The starting design was an 83-residue minibinder aimed at RsmG, a 16S rRNA (guanine(527)-N(7))-methyltransferase from Candidatus Pelagibacteraceae. Every structure and outcome here was computed rather than measured, so effects on binding are only a model's informed guesses.

Target sequence: MQKEEVLQILKKKIGFSYNSVDKLEIYHDFLIKSNKKYNLISKNTEKNIWHRHILDSAQLLLFINLKSKTVIVDLGTGAGFPGLVLAIYGDSIPFHVKLYEKSPVKRAFLREIIKKLTLKKC

Starting binder: MVRKRIEKLIERFERRGENVIIIFSVLDPNGERGYFVYSPNGGMRVGPWLENGYNVADDELDDEDEELLEEFLDDLEEVEDEQ

The predicted pose of the binder on its target:
Amino acid sequence: MQKEEVLQILKKKIGFSYNSVDKLEIYHDFLIKSNKKYNLISKNTEKNIWHRHILDSAQLLLFINLKSKTVIVDLGTGAGFPGLVLAIYGDSIPFHVKLYEKSPVKRAFLREIIKKLTLKKC
Amino acid sequence: MVRKRIEKLIERFERRGENVIIIFSVLDPNGERGYFVYSPNGGMRVGPWLENGYNVADDELDDEDEELLEEFLDDLEEVEDEQ
């Protein structure tokens, strides 16, 4: 699935705002750059991040009910999937995403992207 | 004992009036990555994106998934939310 097709699904079907899509693009680009130094995601899926990571994460929004007092706990988030994608969607709505990850390298990446995107409640 | 650890996590947040959703990665029988979404009212398994339909089923963790998750949970650390 091509990037542009994924973006249409994110905006039209799932409901990502233009600002949230801009943050997803920053996250995508930073992940590719970081993956050159650290193995955050497999090389097999690196050419298809929009589909295999971002869209697969974002689809969860079709099946969960995000209320203003919701806490999402992402156990073993890896490079931030699905938790960061959900946090980017909800950036304007005050719900919390708690990310758990065993790899110190991946946790450092996650902290950096959270800061870069100014995500308030990760 | 993963159910008890998940239930304790849920109880902690519910005491604060929060609605808790727990998500973790699973593999389907074909080795494709999916997600298990857990709330106190039950579990839901979500597969890879399908253009023409949902790959979602109401489901419960099987014993093999619980054993794998139990071992995995011991090594998890929260990503810092206060530095």
């Amino acid at each position: 699935m091509q990037k542009e097709e994924v973006l249409q699904i994110l905006k039209k079907k799932i409901g990502f705002s233009y600002n949230s899509v801009d943050k997803l693009e920053i996250y995508h680009d930073f992940l590719i750059k970081s993956n050159k130094k650290y193995n955050l995601i497999s090389k097999n899926t690196e050419k298809n991040i929009w589909h295999r990571h971002i869209l697969d994460s974002a689809q969860l929004l079709l099946f969960i009910n995000l209320k203003s007092k919701t806490v999402i706990v992402d156990l073993g988030t890896g490079a931030g999937f699905p938790g960061l994608v959900l946090a980017i969607y909800g950036d304007s709505i005050p719900f919390h995403v708690k990310l758990y990850e065993k790899s110190p390298v991946k946790r450092a990446f996650l902290r950096e992207i959270i800061k870069k995107l100014t995500l308030k409640k990760c | 004992m993963v159910r008890k650890r998940i239930e304790k996590l849920i109880e902690r947040f519910e005491r604060r009036g929060e609605n808790v959703i727990i998500i973790f990665s699973v593999l389907d029988p074909n080795g494709e990555r999916g997600y298990f979404v857990y709330s106190p009212n039950g579990g839901m398994r979500v597969g890879p994106w399908l253009e023409n339909g949902y790959n979602v089923a109401d489901d419960e963790l099987d014993d093999e998934d619980e054993e794998l998750l139990e071992e995995f949970l011991d090594d998890l650390e929260e990503v810092e939310d206060e530095q």

The binder's first strand lay alongside a target strand, with N19, I21 and I23 forming backbone hydrogen bonds to the target's K69, V71, V73 and L75. On one side, the binder's Y35, V46 and W49 rested against target helices, mainly the one bearing L55, Q59, L60 and F63. On the other, the binder's second helix covered the target's L75 and Y100.

## Variant 1: E71S

E71, in the binder's second helix, had no stable contact with the target. With E71S, the design scored about level with the baseline, at this point the starting design. Serine made no lasting contact either, which probably explains the indifference.

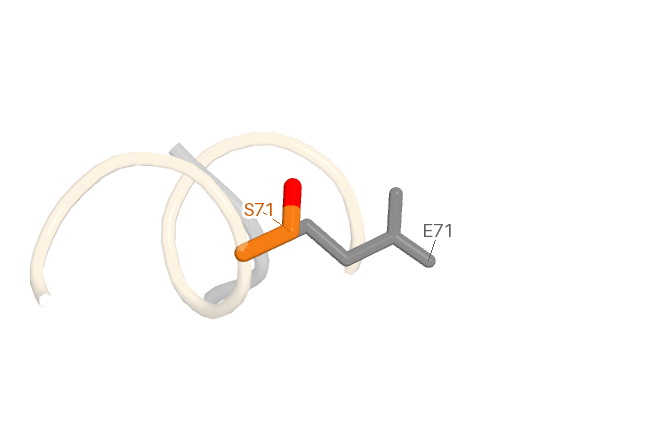
E71S, with no target residue near enough to draw; close-ups show old side chains in gray, new ones in orange and target residues in blue. The close-ups each come from a single predicted structure, whose polar contacts are dashed; only those that persist from model to model count as bonds in the text.

## Variant 2: F72Y

F72Y added a hydroxyl to a second-helix ring that lay against the target's L75 and G76. The prediction hardly moved, and the edit was not kept. Tyrosine traded the target's L75 for a contact with K102 and a hydrogen bond to E101, perhaps an even exchange.

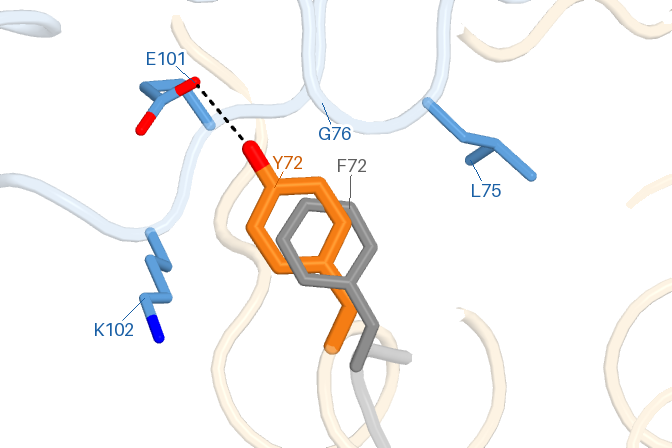
F72Y with the target's L75, G76, E101 and K102.

## Variant 3: Y54L, F72Y, L76V

The binder's loop residue Y54 touched the target's F63. In the second helix, F72 met the target's L75 and G76, and L76 met L75, Y100 and E101.

Together the edits came out ahead in the prediction and became the new baseline. L54 had no stable contact, Y72 retained the phenylalanine's partners, and V76 kept only the target's Y100 and E101. These sparser contacts do not explain the gain. F72Y alone had been neutral, so the other edits or the combination presumably mattered.

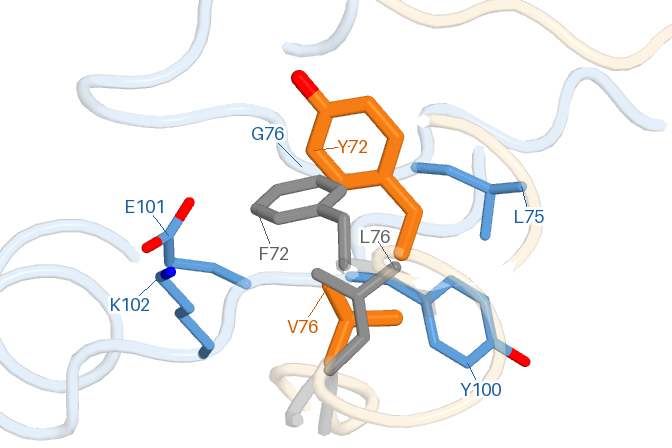
L76V and F72Y with the target's L75, G76, Y100, E101 and K102.

## Variant 4: N19D, Y35R, W49M

The binder's N19 paired through its backbone with the target's K69 and V71, and Y35, in the second strand, lay on L60 and P82. The loop residue W49 spanned the target's I9, K13, L55, Q59 and L62, with a backbone hydrogen bond to D56.

This variant scored far below the baseline. D19 preserved the pairing and R35 added a salt bridge to the target's D56, but M49 no longer reached I9, K13 or L62. That lost coverage is a plausible cause, though the edits were not separated here.

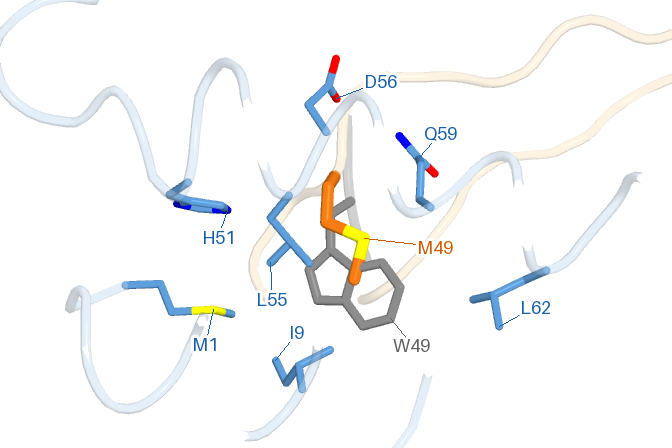
W49M with the target's M1, I9, H51, L55, D56, Q59 and L62.

## Variant 5: W49L

W49L changed only the tryptophan that stretched from the target's I9 and K13 to L55, Q59 and L62. It came out far behind in the prediction. Leucine touched the target's H51, L55, D56 and Q59 but missed the same three residues as methionine. Being hydrophobic was apparently not enough, and this site seems to need the broad, flat indole ring.

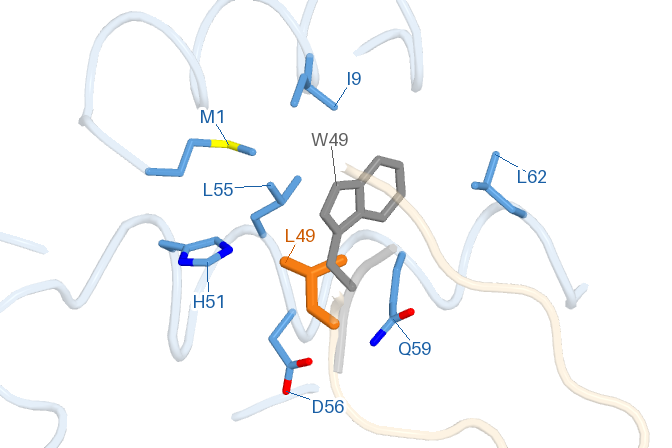
W49L with the target's M1, I9, H51, L55, D56, Q59 and L62.

## Variant 6: E18T, L69K, E78A

The binder's loop residue E18 rested on the target's V71. In the second helix, L69 grazed the target's L75 and E78 lay against Y100.

The trio scored below the baseline. T18 still met the target's V71, while K69 and A78 of the binder held no lasting contacts. Thinner cover over the target's L75 and Y100 may have contributed, but no single edit can be blamed.

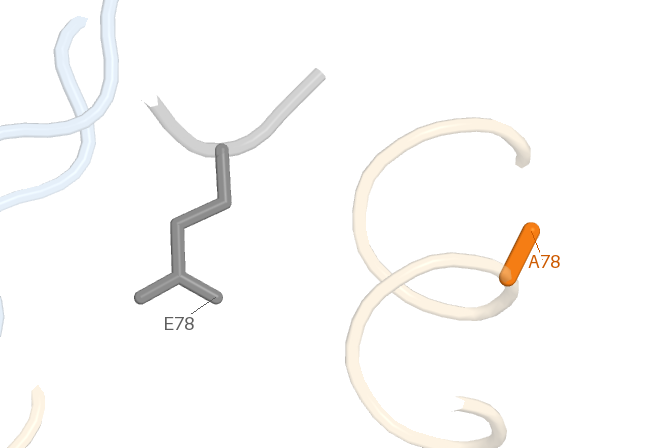
E78A, with the old binder overlaid on the new pose and no target residue near enough to draw.

## Variant 7: V46K

V46, in the binder's third strand, sat against the target's Q59, L60 and F63. V46K fell far behind in the prediction. Lysine found no stable partner, and nearby the binder's M44 lost the target's F63 while G47 lost its hydrogen bond to Q59. A long, charged side chain probably cannot settle on this largely nonpolar patch as compact valine does.

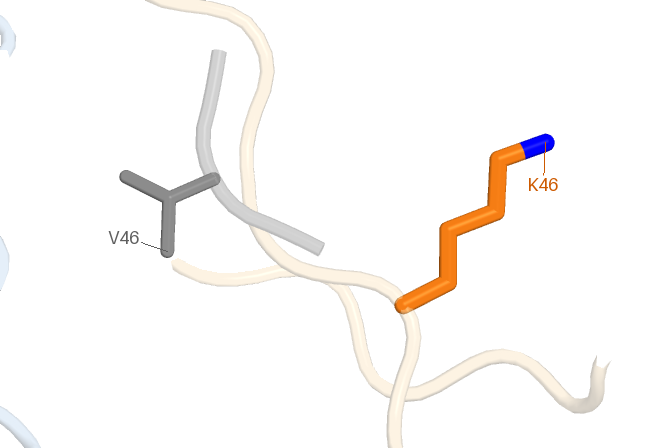
V46K, with the old binder overlaid on the new pose and no target residue near enough to draw.

## Variant 8: L73D

L73D put an acid in the second helix where leucine had touched the target's L75. The result scored far below the baseline. D73 formed a salt bridge with the target's K102, while the binder's D75 lost its contact with that lysine. The new ion pair may not have repaid the cost of a charge near a nonpolar surface, and aspartate is also a poorer helix former.

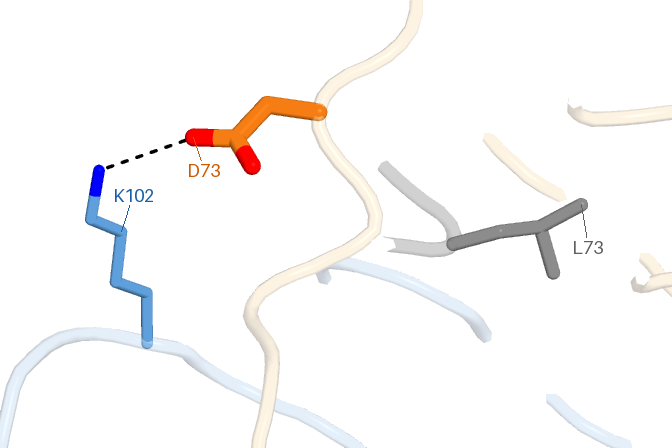
L73D and the target's K102, with the old binder overlaid on the new pose.

## Variant 9: S25R, E51L, E77L

The binder's S25, in the first strand, brushed the target's L75, and E51, in a loop, brushed K13. E77, in the second helix, made backbone hydrogen bonding with the target's E101 and a salt bridge with R107.

The variant finished roughly even with the baseline and was set aside. R25 gained a salt bridge to the target's D56 and a hydrogen bond to the R52 backbone, while neither leucine held a contact. Gains and losses may have cancelled.

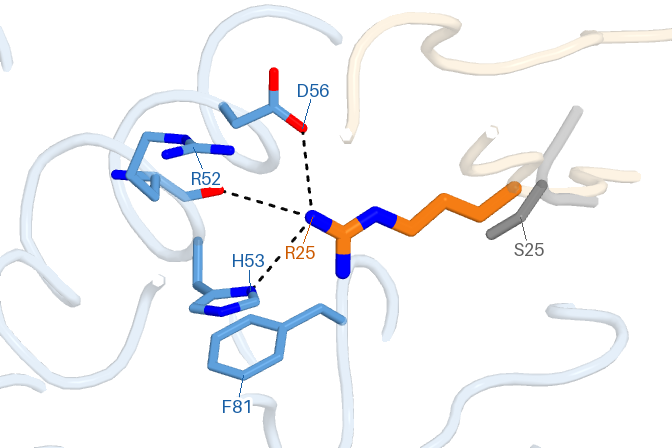
S25R with the target's R52, H53, D56 and F81.

## Variant 10: N19F, I21L, I23F

All three positions belonged to the binder's pairing strand. Besides their backbone bonds, I21 lay against the target's I64 and T70, and I23 against L60, I72 and P82.

The design came out far behind, and the model could not place it with confidence, so there were no new contacts to trust. Bulky rings may have crowded the interface, or losing two strand-favoring isoleucines may have unsettled the pairing.

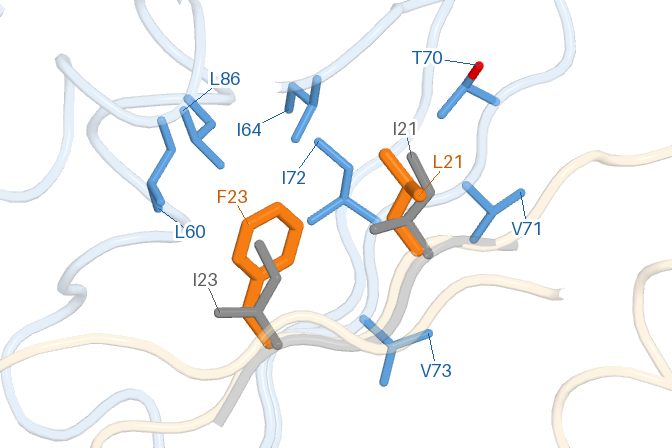
I23F and I21L with the target's L60, I64, T70, V71, I72, V73 and L86.

## Variant 11: E51K

E51K reversed the charge of a binder loop residue that only skimmed the target's K13. The prediction was essentially unchanged, and the baseline stayed. Lysine made no stable contact, suggesting that this position was too peripheral for its charge to matter much.

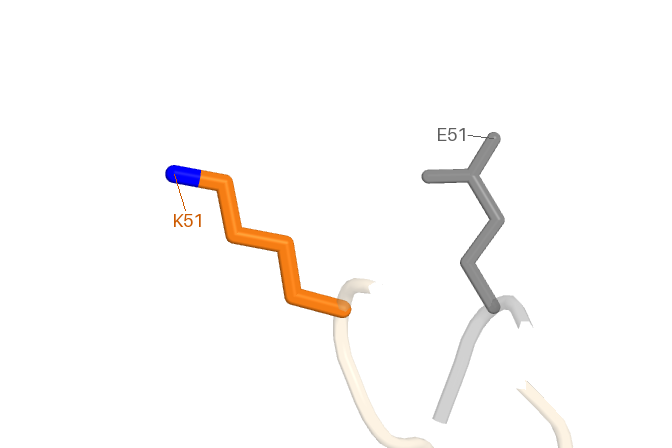
E51K, with the old binder overlaid on the new pose and no target residue near enough to draw.

## Variant 12: V20F, I23T, L73H

In the binder's first strand, V20 lightly touched the target's V71 and V73, and I23 sat against L60, I72 and P82. L73, in the second helix, met the target's L75.

This set scored far below the baseline. F20 lay on the target's V71, and H73 had no steady partner. T23 kept the backbone pairing and hydrogen-bonded to the target's D74, but gave up all three nonpolar contacts. That is a likely cost, though position 73 had also proved sensitive.

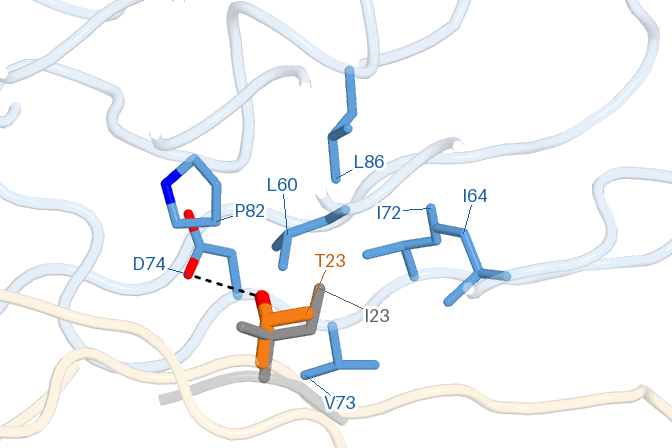
I23T with the target's L60, I64, I72, V73, D74, P82 and L86.

## Variant 13: I22A, E77R, E78D

The binder's first-strand I22 covered the target's L75. In the second helix, E77 engaged the target's E101 and R107, and E78 touched Y100.

The prediction put this variant far behind. A22 only grazed the target's V73 and L75. R77 stayed against the target's R107 without the salt bridge, while D78 kept Y100 and gained a salt bridge to K98. Lost nonpolar packing and two adjacent positive charges could both have hurt.

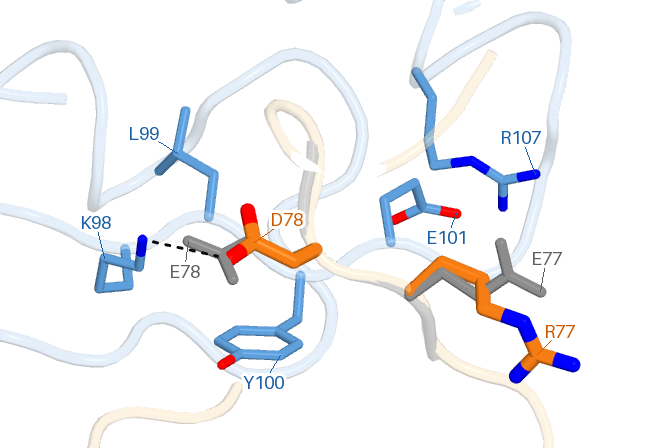
E77R and E78D with the target's K98, L99, Y100, E101 and R107.

## Variant 14: E18D

E18D shortened the binder loop residue that rested on the target's V71. It scored on a par with the baseline and was not carried forward. Aspartate swapped that contact for a salt bridge with the target's K69, probably worth little so close to water. The binder's L73 also let go of the target's L75, suggesting that losing this contact was not by itself the trouble with L73D.

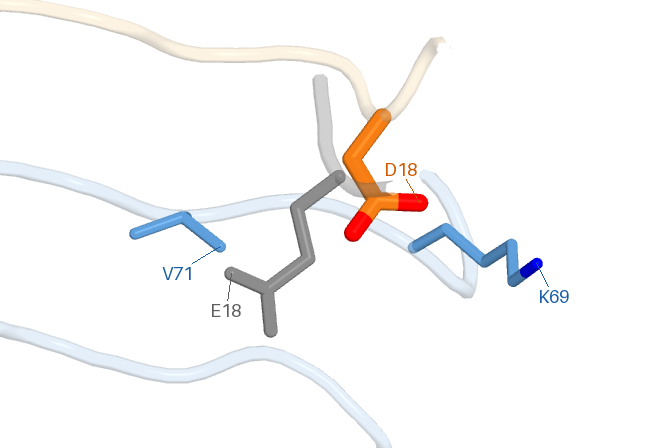
E18D with the target's K69 and V71.

## Variant 15: E18R, N19E, Y35R

The binder's E18 touched the target's V71, N19 paired with K69 and V71, and Y35 lay on L60 and P82.

The combination scored above the baseline and replaced it. R18 lay along the target's K69 and V71 and hydrogen-bonded to the S68 backbone. E19 kept the pairing and added a salt bridge to the target's K69. R35 retained the target's P82 and bonded to the D56 backbone.

Long polar side chains may suit these spots by offering both packing and hydrogen bonds, though the credit cannot be divided. Y35R had also been in variant 4, which further points to W49M as the problem there.

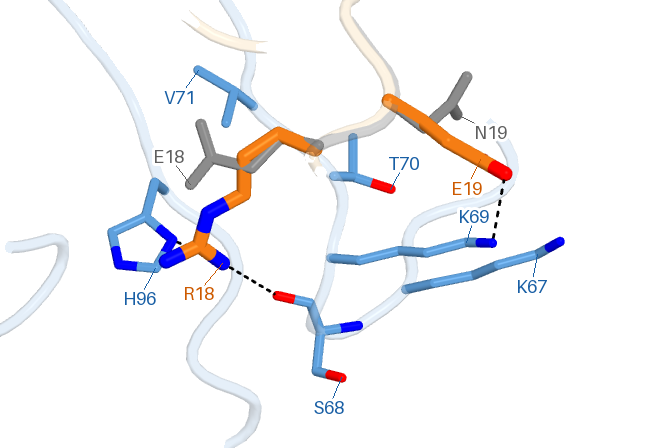
N19E and E18R with the target's K67, S68, K69, T70, V71 and H96.

## Variant 16: E32L

The binder's loop residue E32 had begun with a salt bridge to the target's R52, but had no stable contact in the current baseline. E32L came out ahead in the prediction and became the baseline. Leucine settled against the target's D56. Removing an unpaired negative charge near that aspartate may have helped as much as the added packing.

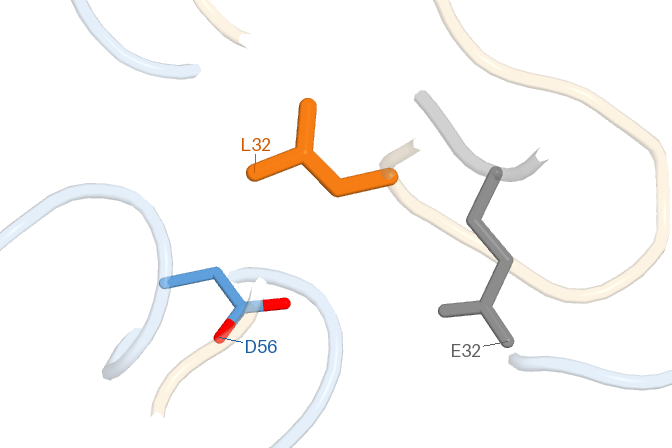
E32L and the target's D56, with the old binder overlaid on the new pose.

## Variant 17: P48L, N52G, E71S

The binder's loop residue P48 skimmed the target's D56 and Q59, while N52 had no lasting contact. E71, in the second helix, just reached the target's K102.

These edits scored below the baseline. L48 remained marginal, G52 had no partner, and S71 hydrogen-bonded to the target's K102. The contacts offer no clear explanation. E71S had been neutral earlier, so one possibility is that removing proline and adding glycine loosened the loop carrying the binder's W49.

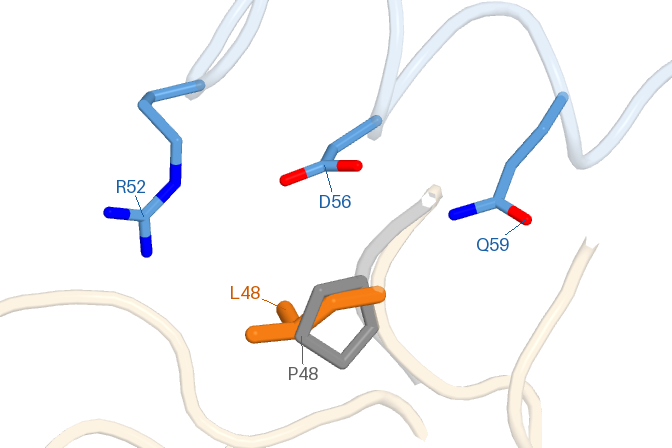
P48L with the target's R52, D56 and Q59.

## Variant 18: F24L, V46N, V79L

The binder's first-strand F24 lay on the target's L75, and V46 on Q59, L60 and F63. V79, in the second helix, brushed the target's Y100.

The variant landed far behind in the prediction. L24 kept the target's L75 and L79 packed against Y100, but N46 held no stable contact. The binder's I23 also lost the target's L60, and V56 lost F63. The echo of V46K makes a polar residue at position 46 the leading suspect.

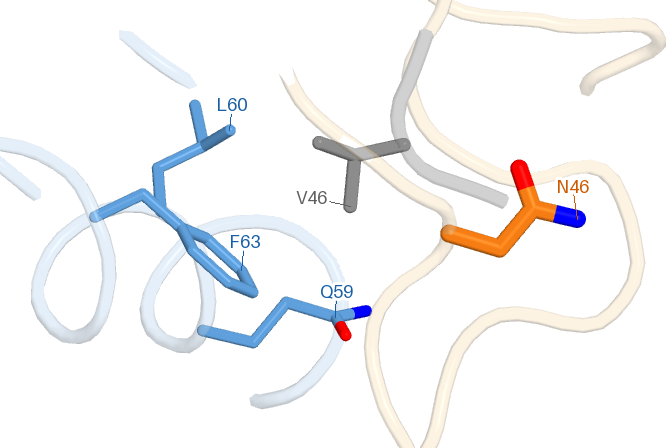
V46N with the target's Q59, L60 and F63.

## The best design

Variant 16 was the best overall, scoring far above the start with a confidently predicted interface. It carried Y54L, F72Y and L76V, then E18R, N19E and Y35R, and finally E32L.

Final binder: MVRKRIEKLIERFERRGREVIIIFSVLDPNGLRGRFVYSPNGGMRVGPWLENGLNVADDELDDEDEELLEEYLDDVEEVEDEQ

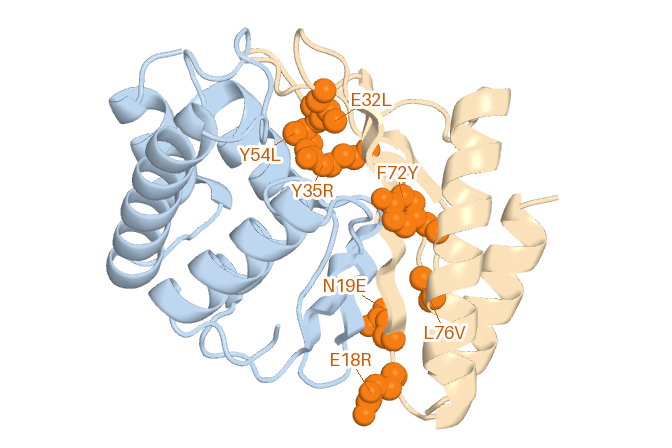
The final complex, with the target in pale blue, the binder in pale orange and side chains that differ from the start as orange spheres.

## What this target wants

The predictions favor a binder strand that pairs with the target from K69 to L75 and carries branched nonpolar side chains. Isoleucines at binder positions 21, 22 and 23 met the target's I64, L75 and L60 respectively, and every combination that altered them fell far behind.

The clearest single-edit evidence favors tryptophan at 49, spanning the target's I9, K13, L55, Q59 and L62, and a compact hydrophobe such as valine at 46, against L60 and F63. Leucine was preferred to aspartate at 73, and to glutamate at 32 beside the target's D56.

Around that core, the predictions favor arginine at 18 and 35 with glutamate at 19, and leucine at 54 with tyrosine at 72 and valine at 76, each supported only as a group. Positions 51 and 71 looked tolerant. The changes to avoid are shrinking W49, making 46 or 73 polar, and giving up the nonpolar core for a new hydrogen bond or salt bridge.